User: The target is a gamma-glutamylcyclotransferase family protein from Bacillaceae.

Target sequence: MHKVFVYGTLRKGGANEHYLKGATCISNRCWTYGELHDTGLGYPAIKEHPSTKVFGEIYVVDDDQLKLVDELEDYEEGGENNLYDRIKRTVYTNEGETEVFVYLGKNPLFEKSNLIESGDWMTYLQGE

Starting minibinder: ESEAERLAKEAVARVESQNPIEDPLENLYTLLRLKQHVTDPEERKRMDRMIKRLVQALKEAEAQ

Predicted structure:
């Protein structure tokens, strides 16, 4: 079982939430450091940044669900040309810190992106 | 065959005909937009292979 931080289309109410069907949500209000960008492709990406916050949720997934999420995020373990990298990062909740998998965007995704200043994909979509 | 699948086949074929690859960033973004609407697994595989080639081309351009 793996903990995964989700911050875009996989979030509750998001277009791809069904990929997490049956997974336990252990936090629906948490954050990690980074910049949230709208890629212009219909989904966001986190760009590394030491002081800004990206808000999201934590789910517990099995190996099969992790593979499906990897495919959605265009991540292959050991891949040289991934669009996202999956790494372990500290995520902060009301109950404390935890180490979870986070998908970080890679450079091509930011070439035409726009910063989402709030760090919150779901409220950004509603404010359109 | 959906419109997105038809356009995806055309976009992949266009990049395949290029030596060297032209406008790798624009072609990458075109394929990524189309892929969201492509459900045929075989076409998605073709798109993924081309996407990886385009990412590699961008890396090579940066290294120069």

All structures and outcomes here come from computational prediction, not measurement. What would you expect from V55Y in the binder?

Expert: Expect far weaker binding. Val55, in helix 3, rests against target Asn81, and with tyrosine no reliable pose emerges. The ring may be too bulky here. The starting design remains the baseline.

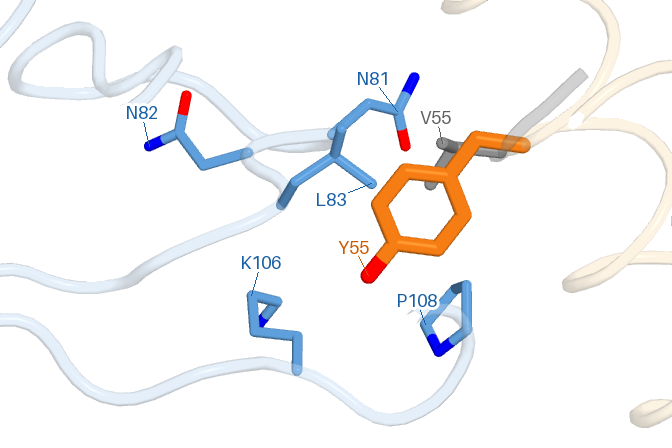
V55Y, with the old side chain gray, the new one orange, and target residues including Asn81 and Leu83 blue. Each close-up shows one of several predicted models, with close polar atoms joined by dashes; a bond that most other predictions lack is treated as absent in the text.

User: Would L58Y strengthen binding?

Expert: Yes, it is predicted to. Leu58 in helix 3 touches target Pro108. Tyrosine keeps that contact and also packs against and hydrogen-bonds to target Glu111, so its longer reach and hydroxyl probably help. L58Y joins the baseline.

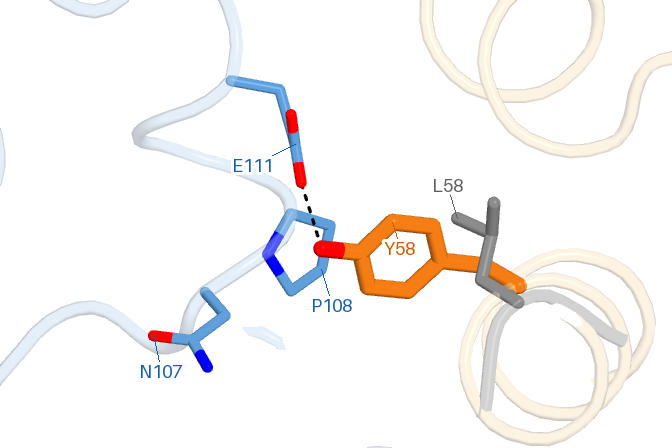
L58Y beside target Pro108 and Glu111.

User: How would you classify E26Y/Y29W: enhancing, neutral or detrimental?

Expert: Detrimental, by prediction. In helix 2, Tyr26 loses the glutamate's salt bridge to target Lys112. Trp29 still packs around target Leu41 and Pro108, but lacks tyrosine's hydrogen bonds to the target backbone at Pro108 and Leu109. Either loss could matter, and neither mutation is kept.

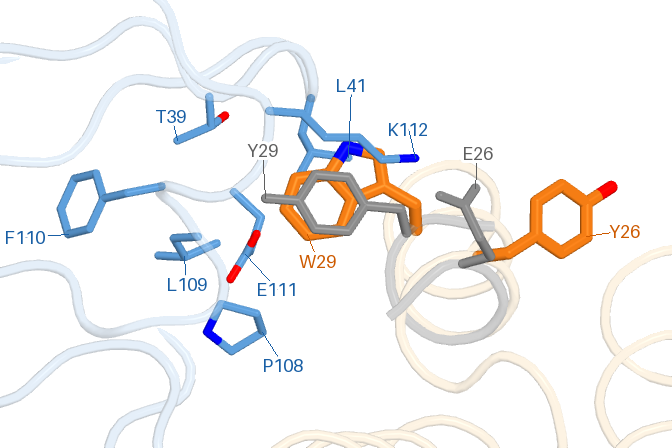
E26Y/Y29W with target Leu41, Pro108, Leu109 and Lys112.

User: What should I expect from K35R?

Expert: Expect roughly unchanged binding. Lys35 in helix 2 has no stable partner, whereas arginine meets target Asp74 and hydrogen-bonds to the target backbone at Glu71 and Leu72. The added contacts bring no clear benefit, so the baseline stands.

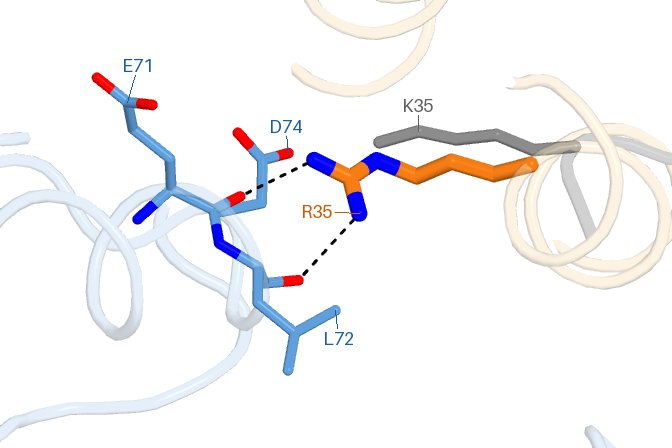
K35R near target Glu71, Leu72 and Asp74.

User: Would the binder hold more tightly with E26Q/I51K?

Expert: No, predicted binding stays about the same. Gln26 trades the salt bridge with target Lys112 for a hydrogen bond. In helix 3, Ile51 only grazes target Leu83; lysine packs there, pairs with target Asp74 and bonds to the target's Asn81 backbone. Gains and losses may cancel, and the baseline is unchanged.

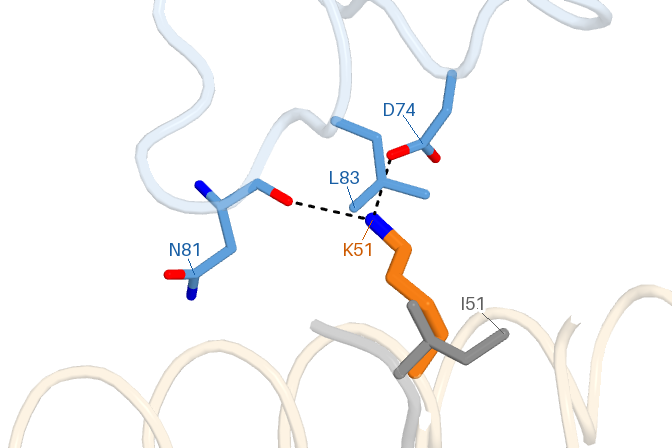
I51K with target Asp74, Asn81 and Leu83.

User: How would you class L25V/L32T?

Expert: Strongly detrimental to predicted affinity, so both are dropped. In helix 2, Val25 still touches target Glu111, but Thr32 reaches only target Leu41, where leucine also meets Leu83. Smaller side chains probably pack less well, though their separate effects are unclear.

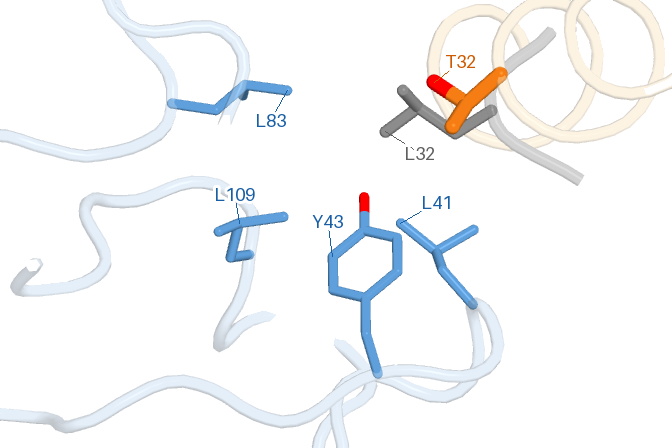
L32T near target Leu41, Tyr43 and Leu83.

User: What would L25A do?

Expert: Expect much weaker binding. Alanine touches target Glu111 just as leucine does, so the contact partners don't explain the drop. Leucine may simply bury more surface, and it stays.

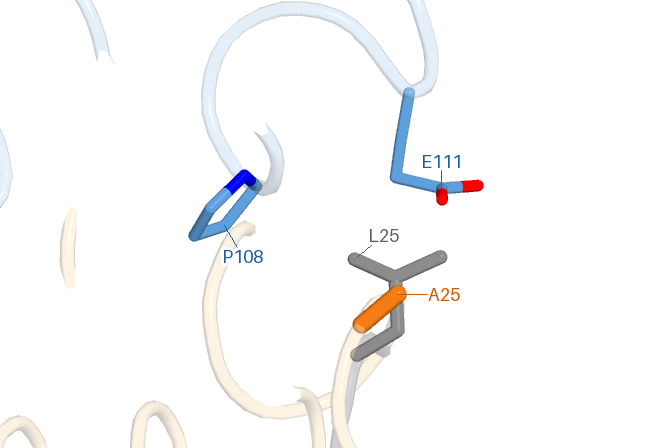
L25A beside target Pro108 and Glu111.

User: Would K59R make binding stronger?

Expert: No, it is predicted to weaken. Lys59 in helix 3 hydrogen-bonds to target Asn81 and the Glu80 backbone. Arginine switches to the target backbone at Asn82 and Asn107, near the positive Lys106, while binder Gln56 loses its bond to Asn81. Repulsion and lost bonds may both contribute. Lys59 stays.

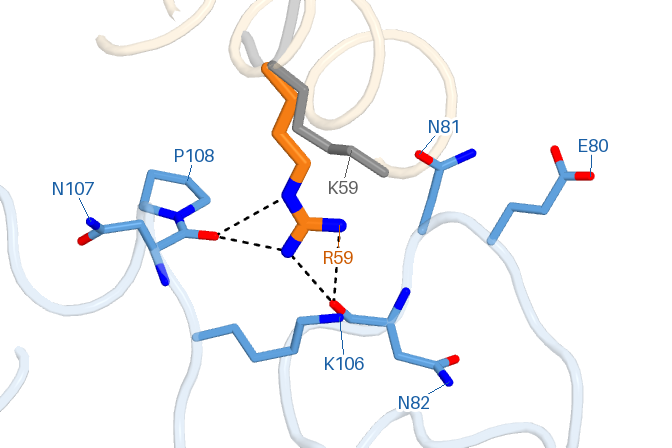
K59R among target Glu80, Asn81, Asn82, Lys106 and Asn107.

User: Is E10R/Y58L enhancing, neutral or detrimental?

Expert: Detrimental in the prediction, and not kept. Position 10 in helix 1 makes no lasting target contact either way. Leu58 gives up target Glu111 and only brushes Pro108. That reversal is the likely cause, given the earlier gain from L58Y alone.

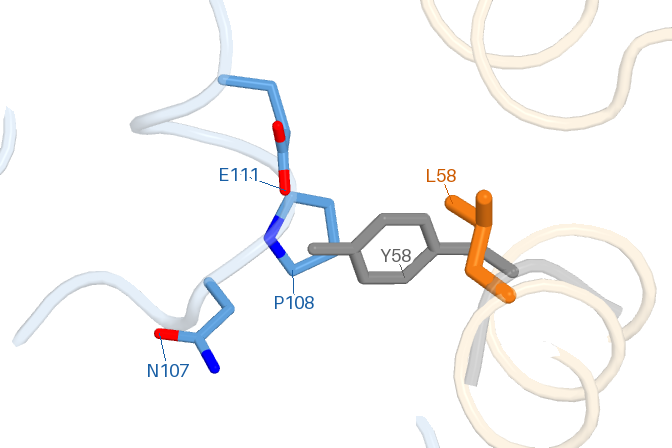
Y58L beside target Pro108 and Glu111.

User: What do you expect of E26D/R33L?

Expert: Expect about the same binding. Asp26 preserves the salt bridge to target Lys112. Leu33, in helix 2, removes a positive charge near that lysine and lies against target Leu41. The pair seems tolerated but is not carried forward.

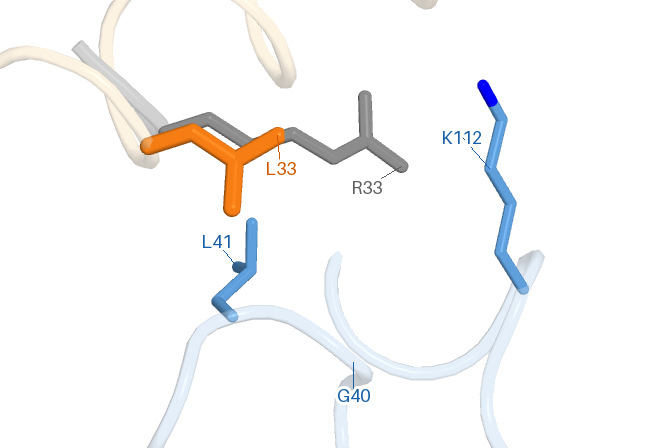
R33L with target Gly40, Leu41 and Lys112.

User: Would V55Y strengthen the current baseline's binding?

Expert: No, modelled binding is far weaker. Tyrosine extends beyond target Asn81 to Leu83 and Pro108, but binder Gln56 loses its hydrogen bond to Asn81. Extra contact here may mean crowding, so Val55 stays.

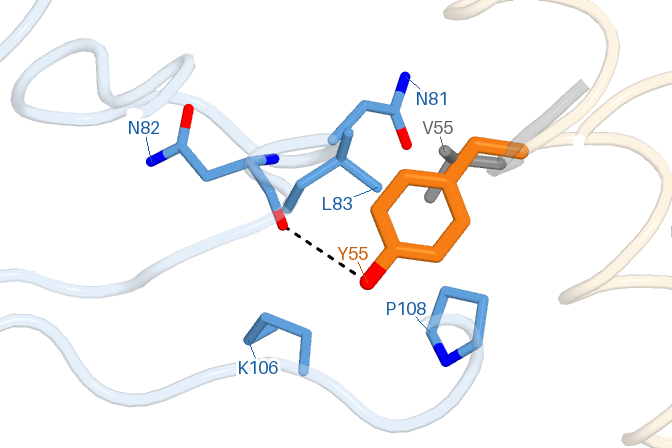
V55Y among target Asn81, Leu83 and Pro108.

User: How would you classify Y29E/Q56Y?

Expert: Strongly detrimental, as computed, and both are discarded. The mutations remove Tyr29's ring, with its packing and backbone bonds around target Pro108, and Gln56's amide, which bonds to target Asn81. Without a dependable pose, the new contacts are unknown.

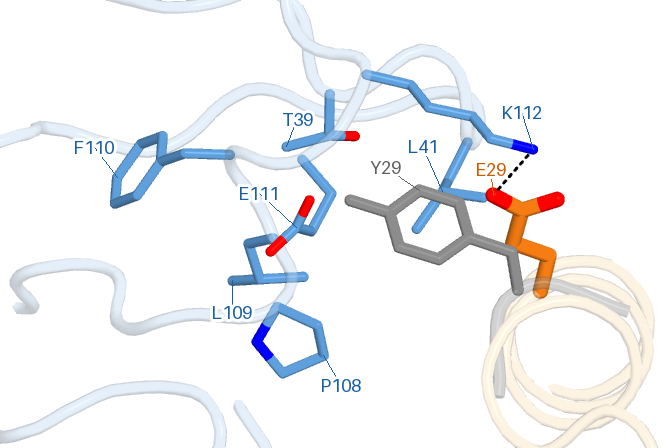
Y29E with target Leu41, Pro108 and Lys112.

User: What would you expect with Y29R/K52Q?

Expert: Expect stronger binding. Arg29 still lies against target Leu41 and Lys112, but bonds to the target backbone at Thr39 instead of Pro108 and Leu109. In helix 3, Gln52 exchanges a salt bridge with target Glu76 for packing and a backbone hydrogen bond at target Asn81. Both polar tips may suit these loops, and neither can be credited alone. Both enter the baseline.

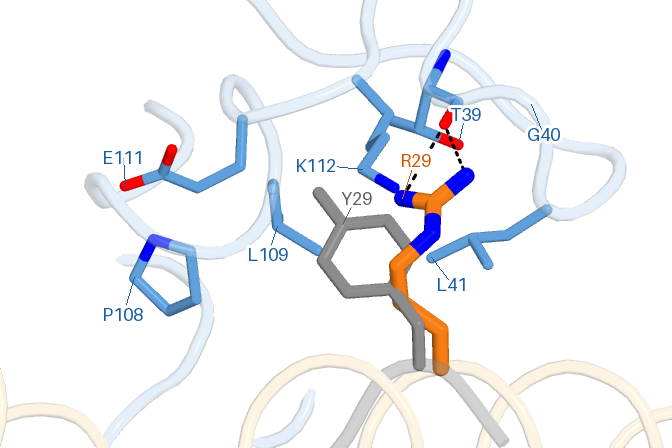
Y29R with target Thr39, Leu41 and Lys112.

User: Would K35L/Q52R tighten binding?

Expert: No, predicted binding falls sharply, with no trustworthy pose. In this baseline Lys35 forms a salt bridge with target Asp74, which leucine cannot make, and Arg52 may fit target Asn81 less well than glutamine. Neither is kept.

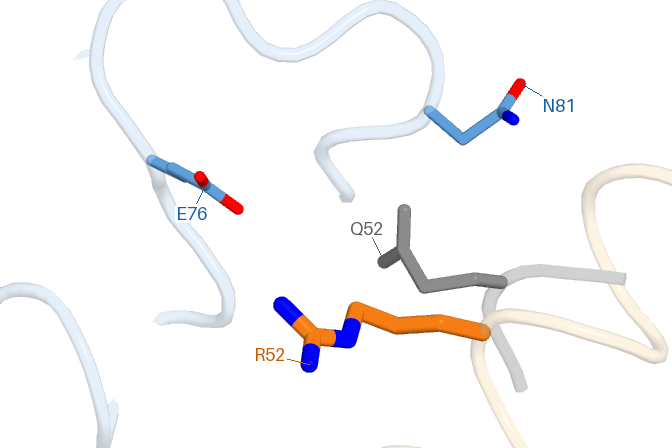
Q52R laid onto the earlier design's pose, near target Glu76 and Asn81.

User: Which category fits K35R/R44Y?

Expert: Enhancing, by prediction, and this becomes the baseline. Arg35 retains the salt bridge to target Asp74, position 44 in helix 3 has no steady target partner before or after, and binder Glu26 loses its bridge to target Lys112. These contacts don't explain the gain. K35R alone is neutral on an earlier baseline, but that does not isolate Tyr44's effect here.

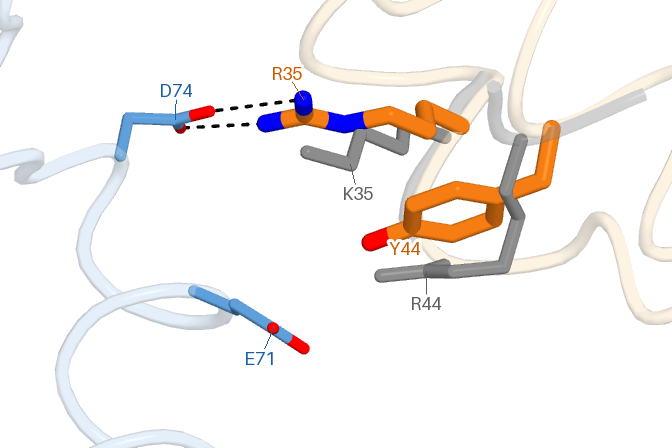
K35R/R44Y with target Glu71 and Asp74.

User: What would R29F/R35Y do?

Expert: Expect far weaker binding. No convincing pose emerges. Phenylalanine cannot reproduce Arg29's hydrogen bond to target Thr39, nor tyrosine Arg35's salt bridge to target Asp74, which may explain it. Both arginines stay.

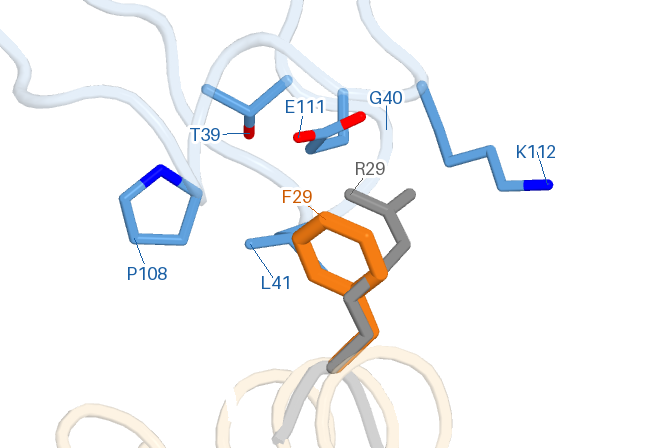
R29F laid onto the earlier design's pose, near target Thr39, Leu41 and Lys112.

User: Would binding improve with R29I/V55Q?

Expert: No, it is predicted to weaken greatly, and the baseline stands. Isoleucine lacks Arg29's polar reach to target Thr39, while glutamine puts a longer, polar group where Val55 meets target Asn81 and Leu83. The pose is uncertain, so either explanation is tentative.

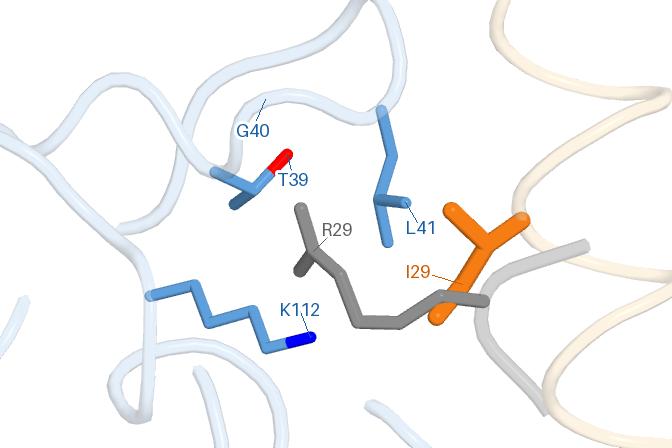
R29I near target Thr39, Leu41 and Lys112.

User: Which design is best overall, and what does this target want?

Expert: The best carries Y29R/K35R/R44Y/K52Q/L58Y. It has a confidently modelled interface and is predicted to bind far better than the start.

Its sequence: ESEAERLAKEAVARVESQNPIEDPLENLRTLLRLRQHVTDPEEYKRMDRMIQRLVQAYKEAEAQ

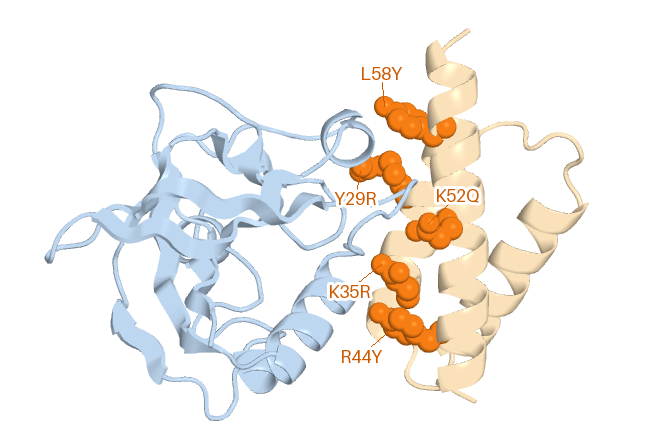
The final complex, with the target pale blue, the binder pale orange and the mutated side chains as orange spheres.

The predictions favor an interface built on binder helices 2 and 3. For packing, they favor Leu25 against target Glu111, Leu32 against target Leu41 and Leu83, and compact Val55 against target Asn81 and Leu83. Tyr58, whose ring and hydroxyl engage target Pro108 and Glu111, is the only gain traced to a single mutation.

For polar contacts, they favor a residue at binder position 29 that both packs and donates a hydrogen bond, as arginine does, and a positive charge at 35 facing target Asp74. Binder Gln52, Gln56 and Lys59 supply hydrogen bonds around target Asn81. Binder positions 26, 33 and 51 appear more tolerant, and Tyr44's role is unexplained.

The predictions argue against shrinking Leu25, tyrosine at 55 and arginine at 59. Evidence from paired mutations alone also cautions against threonine at 32, acidic or largely hydrophobic replacements at 29, and removing the charge at 35.